# Shaping a Nanobody to Fit ISCU

The target is ISCU, the iron-sulfur cluster assembly enzyme, a scaffold on which iron-sulfur clusters are built. The binder is a nanobody, a single antibody domain that usually makes contact through three loops, CDR1, CDR2 and CDR3. Residues are numbered sequentially along each chain as shown.

Target sequence: MAAAGAGRLRRAASALLLRAPRLPARELSAPARLCHKKVVDHYENPRNVGSLDKTSKNVGTGLVGAPACGDVMKLQIQVDEKGKIVDARFKTFGCGSANASSSLATEWVKGKTVEEALTIKNTDIAKELCLPPVKLHCSMLAEDAIKAALADYKLKQEPKTGEA

Starting binder sequence: EVQLQASGGGLVQPGGSLRLSCAASGILLGLSRNSWYRQAPGKQREVVATIGGDGETLYQDSVEGRFTISRDMAKNTVYLQMNSLKPEDTAVYFCNAVDEPDRGVNYWGQGTQVTVSS

Here is the predicted structure of the unmutated complex.
Amino acid sequence: MAAAGAGRLRRAASALLLRAPRLPARELSAPARLCHKKVVDHYENPRNVGSLDKTSKNVGTGLVGAPACGDVMKLQIQVDEKGKIVDARFKTFGCGSANASSSLATEWVKGKTVEEALTIKNTDIAKELCLPPVKLHCSMLAEDAIKAALADYKLKQEPKTGEA
Amino acid sequence: EVQLQASGGGLVQPGGSLRLSCAASGILLGLSRNSWYRQAPGKQREVVATIGGDGETLYQDSVEGRFTISRDMAKNTVYLQMNSLKPEDTAVYFCNAVDEPDRGVNYWGQGTQVTVSS
Repeated sequence: MAAAGAGRLRRAASALLLRAPRLPARELSAPARLCHKKVVDHYENPRNVGSLDKTSKNVGTGLVGAPACGDVMKLQIQVDEKGKIVDARFKTFGCGSANASSSLATEWVKGKTVEEALTIKNTDIAKELCLPPVKLHCSMLAEDAIKAALADYKLKQEPKTGEA
Repeated sequence: EVQLQASGGGLVQPGGSLRLSCAASGILLGLSRNSWYRQAPGKQREVVATIGGDGETLYQDSVEGRFTISRDMAKNTVYLQMNSLKPEDTAVYFCNAVDEPDRGVNYWGQGTQVTVSS
């Protein structure tokens, strides 16, 4: 269900409190502009920019690139002894949507367990920021960065990593 | 019209050094970001080092401290100095230059093979 938006009644629109989103809203209308504002806000006021000590056993680091566009993102997470992510930081060389995706992703992983953070999908990031189809690679880059950072963290927890 | 010419690969012993070069024509490297990627057999291409228009750098953890990305604006060339090479650094190395980041316009050089073997 969605309300009438893109079609006349439609196939895209409405009732959003009950369930699924739909296409461009209200043309469609205020939701698309609100999502654009979220992109601009995260770009202009990025959360969690910076770095963590990558030599720490409780810090996982991921560096990922998108060959199709040349964007590069470094994302780090710090995990406490209970398995919760207590800090997350990023640096990116990319477009505004890549910055916004990373800013949102680092906000979302804080407070989550490693297992919960692995469930974050690029589609959730893209939906929250209402990324247009041409920018979906930005949300994928953020998801890949989270996964790479978590994989690095997990590798550091394995005993005897220095053995052949 | 835009061309990136990568060179400097070769066969080297573990612990050795190589310097990769990527000479650009048709774009000015100092205005955009430049990166080196590598692709080992059977693996996905991965970013190794990147340098932004402002000169800030990022490195893959496995190479940080051993590899240095730099560029020479007068020669319009980006470099990857690779020291303390290990067998796991064996890969084809590709340079990348972003011309128009907001439009996703970027360019690739041809690969140069780096082989580290005892």

Structures and outcomes alike were computed: whether a change helped or hurt binding is a prediction that no measurement has confirmed.

The site on the target mixes greasy and charged surface. Its strands offer L63, V64, V72 and F93, with K74 and K91 among them. A loop runs through P67, A68 and C69, and D71 and K54 add charges of opposite sign. In the starting model, binder residues R33 (CDR1), E56 and L58 (CDR2) gathered around F93. R33 also paired with the target's D71, and E56 with its K91. N106 (CDR3) reached the P67 loop, while the framework residues D61 and E64 paired with K54.

## CDR3 at the P67 loop

The first variant carried N106→S, in CDR3. Binding to the target was predicted to be impaired, so the starting design remained the best design so far. N106 had hydrogen-bonded through its side chain to the backbone of the target's P67 and rested against C69. S106 kept that bond and added one to the backbone of A68, but lost the contact with C69. The smaller side chain probably filled the space less well.

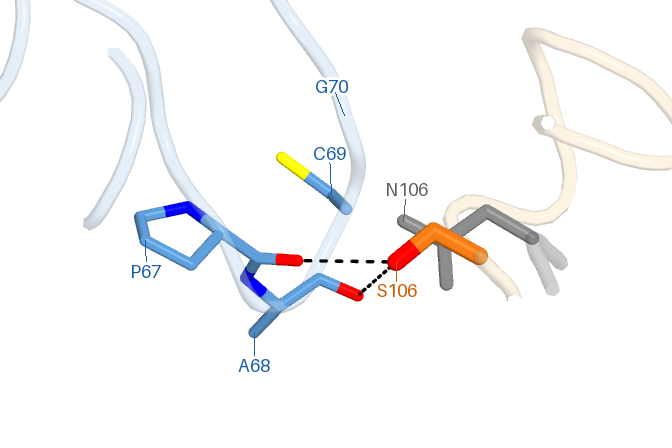
Close-up of N106→S near target residues P67, A68, C69 and G70, with the old side chain in gray, the new one in orange and the target in blue. Only one of the repeated predictions is pictured each time, with dashes for its possible hydrogen bonds; the text goes by what most predictions agree on, which may be fewer bonds.

## CDR2 beside K91 and F93

The next variant made the substitution E56→R in CDR2. Its predicted affinity decreased relative to the best design so far, which stayed in place. E56 had formed a salt bridge with the target's K91 while touching F93. R56 still touched F93, but its positive charge could not pair with a lysine, and like charges repel, which probably explains the loss. Elsewhere, the binder's D61 gained a hydrogen bond to T61, while Q60 lost its bond to the backbone of L63.

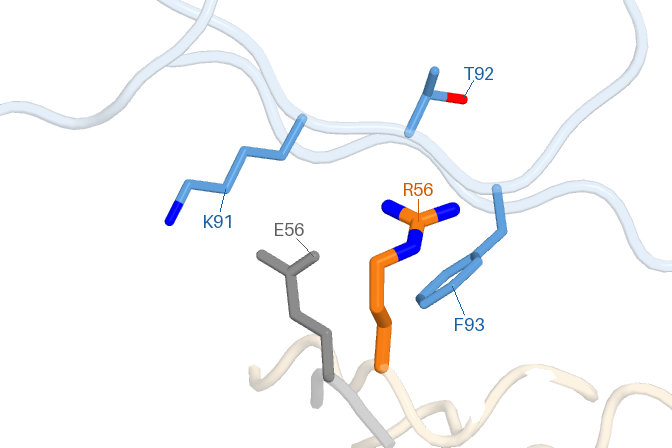
Close-up of E56→R near target residues K91, T92 and F93.

Another variant combined G52→Y and Y59→W in CDR2 with P101→Y in CDR3. The interaction was predicted to be badly undermined, and the best design so far was kept. In that design the three residues made only slight contact with the target, at F93, L63 and C95 respectively. The variant's modelled placement was too uncertain to read new contacts from. Three larger aromatic side chains may have been hard to fit at once, but the trial could not separate their effects.

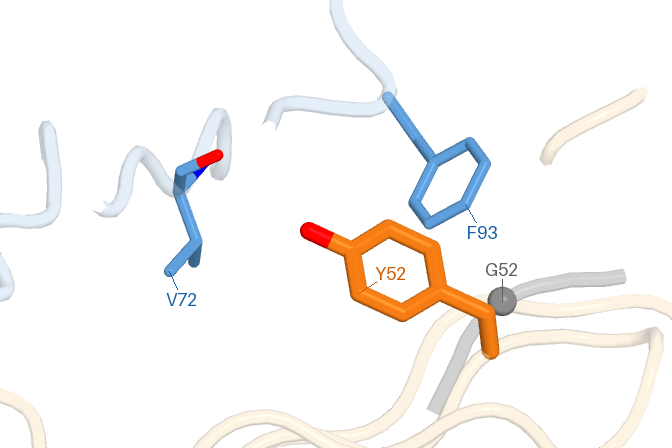
Close-up of G52→Y near target residues V72 and F93.

## Position 106 and its neighbors

The variant N106→Y put a large aromatic side chain at the P67 loop. It was predicted to attach to the target much less firmly, so N106 stayed. Y106 still touched C69, gained contact with A68 and hydrogen-bonded to A68's backbone, but the bond to P67's backbone was gone. Tyrosine is much bulkier than asparagine, and the extra contact apparently did not make up for the lost bond.

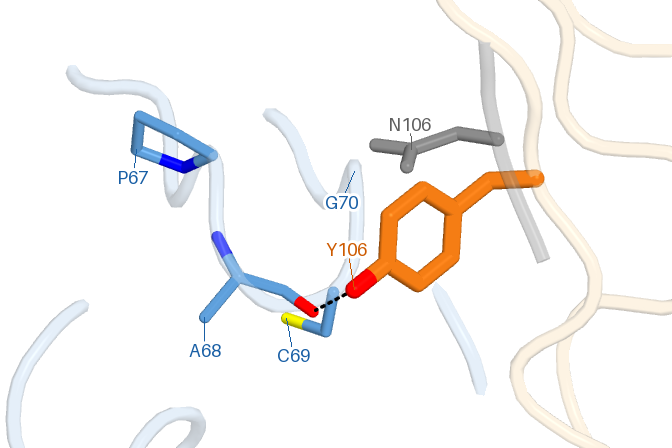
Close-up of N106→Y near target residues P67, A68, C69 and G70.

Next came Y59→E/P101→L/N106→F, one substitution in CDR2 and two in CDR3. The prediction made this a severe downgrade to binding, and the design without these changes was carried forward. Phenylalanine cannot make the side-chain hydrogen bond that N106 gave to P67's backbone, a likely part of the problem. The modelled pose was unreliable, however, and the three changes were not tested apart.

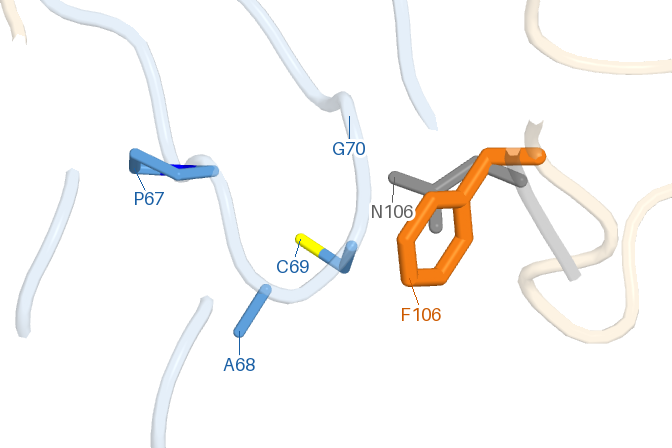
Close-up of N106→F near target residues P67, A68, C69 and G70.

## CDR1 near V72

In CDR1, S35→D replaced a small polar residue with an acidic one. The best design so far was predicted to be the better binder of the target, and it remained the reference. S35 had only grazed V72, and D35 did little more, brushing V72 and G70. Around it, the binder's R33 lost its salt bridge with D71, and T50 lost its contact with V72. A charge placed beside greasy V72 probably suited the site poorly.

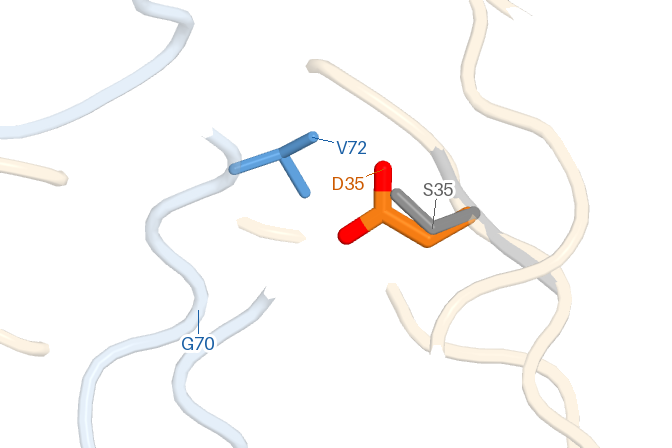
Close-up of S35→D near target residues G70 and V72, with the old binder laid onto the new pose.

## CDR2 along the strands

The variant T57→G/L58→W/N106→L changed two CDR2 positions and one in CDR3. Predicted affinity decreased relative to the best design so far, which was retained. T57 had made no steady contact, and neither did G57. W58 kept the contacts of L58 with L63, K74, K91 and F93 and added T92. L106 touched A68, C69 and G70 but could not replace the side-chain bond to P67's backbone. That lost bond is a plausible cause, though the trio hides each share.

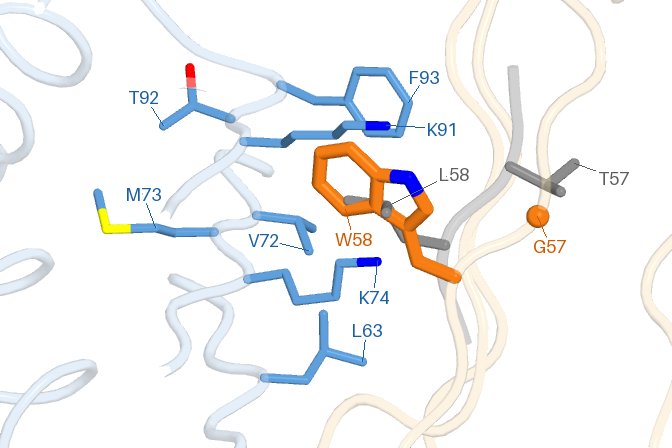
Close-up of T57→G and L58→W near target residues L63, K74, K91, T92 and F93.

The substitution E56→I swapped an acid for a greasy side chain of moderate size. Binding was predicted to be impaired, and E56 was kept. I56 held on to F93, but the salt bridge with the target's K91 disappeared. The loss of that charge pairing is the simplest explanation.

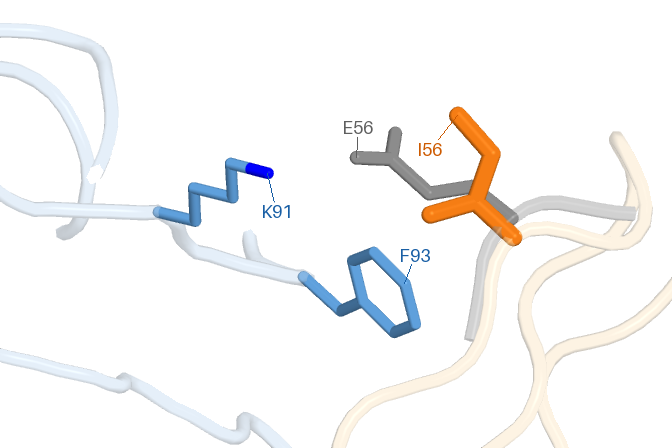
Close-up of E56→I near target residues K91 and F93.

A further variant joined L58→F and Y59→F in CDR2 with N106→D in CDR3. The interaction was predicted to be strongly undermined, so the best design so far did not change. L58 had lain across L63, K74, K91 and F93, Y59 had only skimmed L63, and N106 had held the P67 loop. No trustworthy new contacts emerged from the model, so they cannot explain the result or assign it to one substitution.

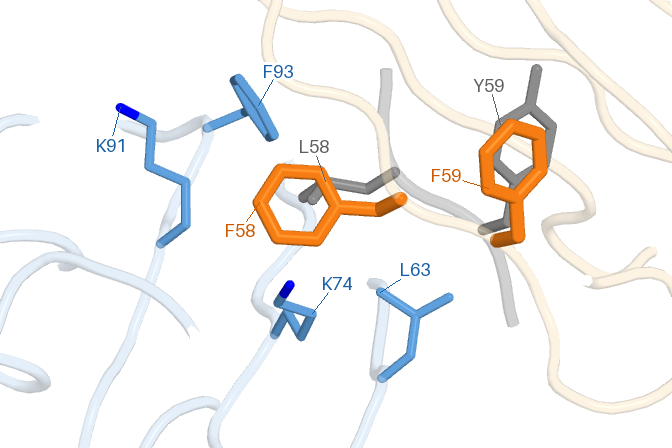
Close-up of L58→F and Y59→F near target residues L63, K74, K91 and F93.

## CDR1 and CDR2 together, then CDR2 with CDR3

The variant R33→K/S35→K/E56→H altered two CDR1 residues and one in CDR2. It was predicted to attach far less firmly, and the earlier design stayed ahead. R33 had paired with D71 and bonded to the backbones of G70 and F93, while E56 had paired with K91. The variant's position on the target was uncertain. Replacing E56 removed the negative charge facing K91, which may have contributed, but the changes came together.

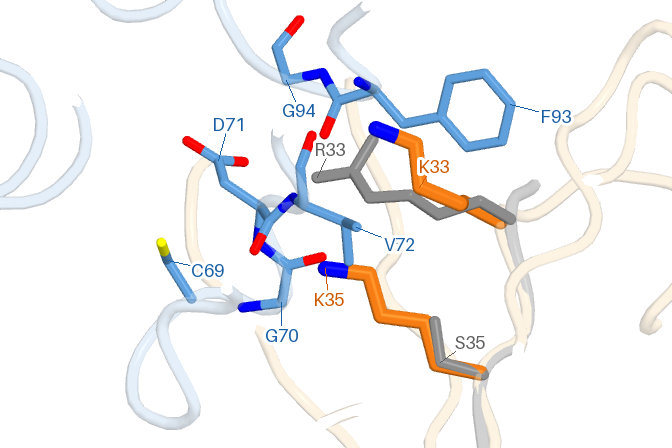
Close-up of R33→K and S35→K near target residues G70, D71, V72 and F93, with the variant laid onto the earlier design's pose.

Another variant combined E56→I in CDR2 with P101→K and G104→R in CDR3. By prediction this was a downgrade to binding, and it was not carried forward. I56 kept F93 but lost the salt bridge with K91, as it had alone. K101 and R104 found no steady contact, whereas P101 and G104 had at least grazed the C95 and C69 areas. The missing charge pair probably mattered, but any effect of the CDR3 changes remains unknown.

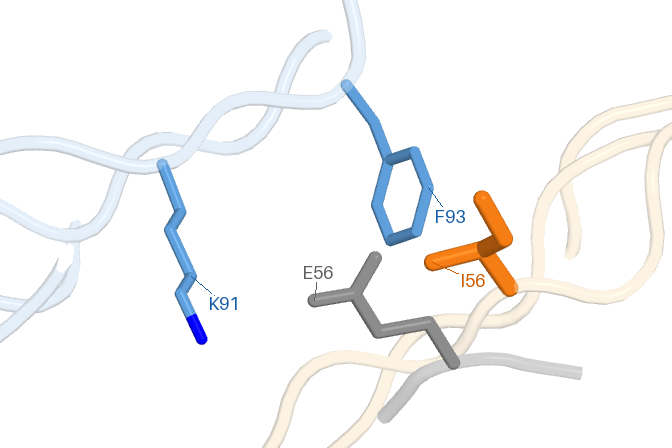
Close-up of E56→I near target residues K91 and F93.

## CDR2 positions 52 and 58

The variant G52→N gave CDR2 a modest polar side chain where there had been none. It was predicted to outperform the best design so far and took its place. G52 had scarcely met F93, while N52 rested against it. The backbone of the binder's D102 also gained a hydrogen bond to the target's K135. The added contact with F93 probably helped.

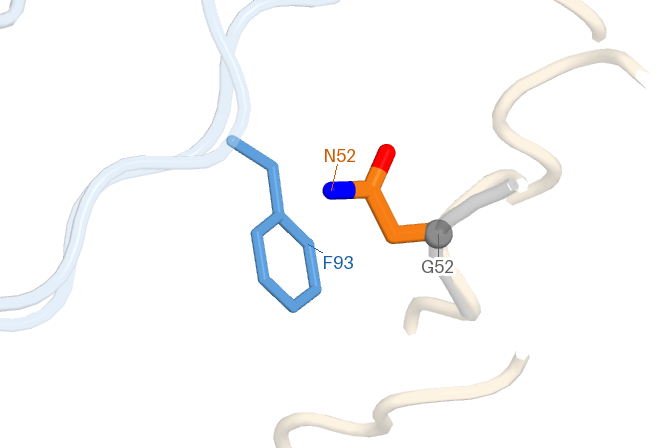
Close-up of G52→N near target residue F93.

On this new background, L58→M exchanged one flexible, greasy side chain for another. Predicted affinity roughly matched that of the best design so far, and L58 was kept. L58 had touched L63, K74 and F93; M58 kept L63 and F93, gained V72 and K91, and lost K74. The two side chains are similar in size and character, which fits the even result.

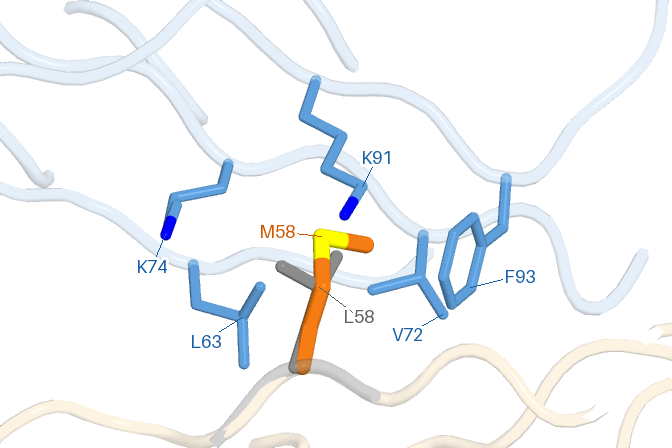
Close-up of L58→M near target residues L63, V72, K74, K91 and F93.

## CDR3 around K135

The CDR3 variant R103→F replaced a positive charge with an aromatic ring. Binding was predicted to be impaired, so R103 stayed. Neither side chain made steady contact with the target, so the contacts leave this result unexplained.

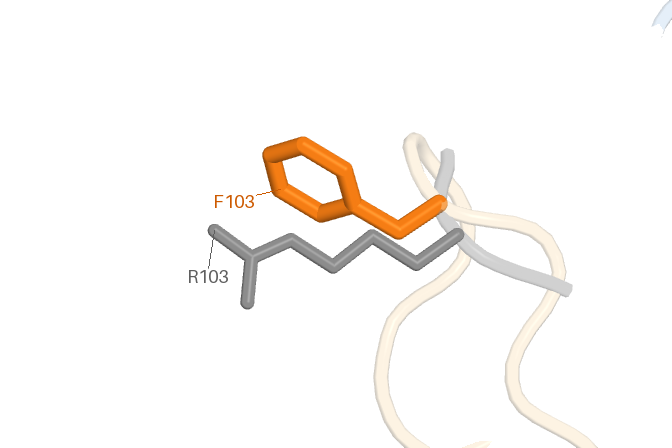
Close-up of R103→F, with no target residue near enough to be drawn.

Next, R103→F/G104→E/N106→S changed three CDR3 positions at once. The interaction was predicted to be heavily undermined, and the design with G52→N remained the best so far. E104 formed a salt bridge with the target's K135 and touched C69, and S106 bonded to the backbones of P67 and A68. Yet S106 gave up N106's contact with C69, and D102 lost its backbone bond to K135. The new charge pair evidently did not compensate, though the trial does not show which change cost most.

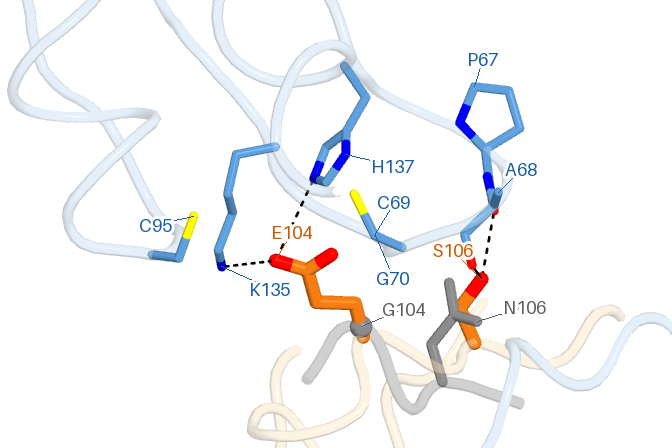
Close-up of G104→E and N106→S near target residues P67, A68, C69 and K135.

## CDR2 and CDR1 around F93

E56→I was also tried on the design carrying N52. The variant was predicted to attach less firmly, and E56 was retained. I56 again touched F93 without the salt bridge to K91. Losing that charge pairing remains the likeliest reason.

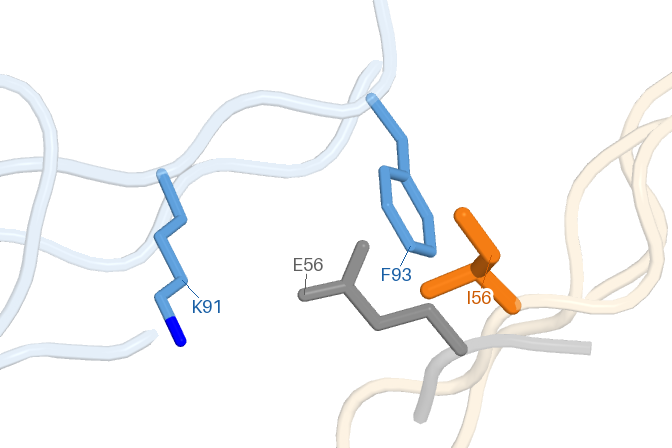
Close-up of E56→I near target residues K91 and F93 on the design carrying N52.

The variant R33→L/L58→M/D99→R joined changes in CDR1, CDR2 and CDR3. The prediction made it an upgrade to binding, and it became the best design so far. L33 kept contact with F93 but gave up R33's salt bridge with D71 and its backbone bonds. M58 touched L63, K74, K91 and F93, R99 made no steady contact, and the side chain of D102 gained a bond to G96's backbone. Greasy L33 may suit aromatic F93, but the contacts do not fully explain the gain. L58→M alone had been about neutral, so the credit stays shared.

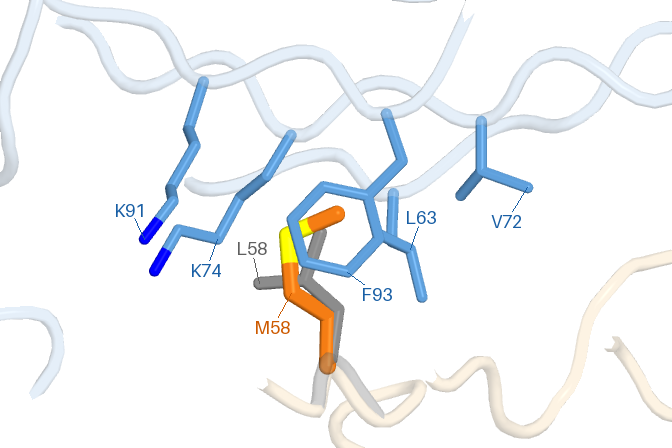
Close-up of L58→M near target residues L63, K74, K91 and F93, with the old binder laid onto the new pose.

## The finished interface

The overall best was this last variant, carrying G52→N, R33→L, L58→M and D99→R. It was predicted to bind far better than the starting design.

Final binder sequence: EVQLQASGGGLVQPGGSLRLSCAASGILLGLSLNSWYRQAPGKQREVVATINGDGETMYQDSVEGRFTISRDMAKNTVYLQMNSLKPEDTAVYFCNAVREPDRGVNYWGQGTQVTVSS

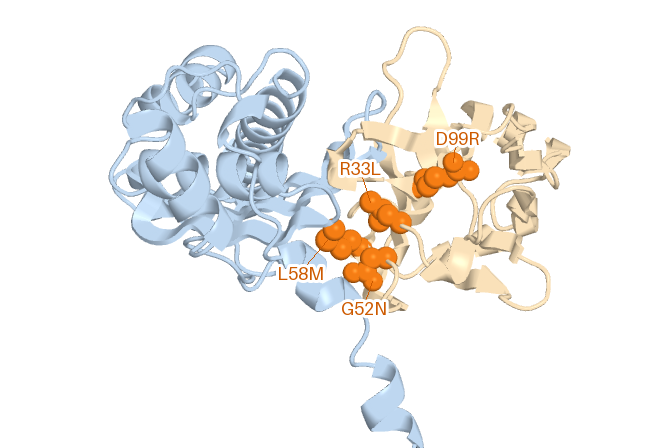
The whole final complex, with the target in pale blue, the binder in pale orange and the side chains that differ from the start as orange spheres.

## What this target wants from a binder

The predictions favor an acid at position 56, facing the target's K91. Isoleucine and arginine there both fell behind, even though each still touched F93. Beside it, position 52 favors asparagine over glycine, and position 58 a flexible greasy residue, with leucine and methionine nearly equal. Tryptophan and phenylalanine at 58 appeared only in losing combinations, so they remain unresolved.

At position 106, asparagine is favored because it both bonds to P67's backbone and touches C69. Serine and tyrosine each did worse alone, and no other replacement appeared in a winning variant. Position 35 favors small, uncharged serine over aspartate. At position 33, leucine belonged to the best design, but its own effect was never isolated, nor was that of arginine at 99.

The unchanged framework also carries part of the interface: D61 and E64 supply negative charge to K54, V47 covers the greasy strands, and W108 bonds to P67's backbone. What the predictions advise against is giving up the charge pair at K91, or trading N106's combined bond and contact for bulk. New contacts alone are a poor guide, since several losing variants gained them.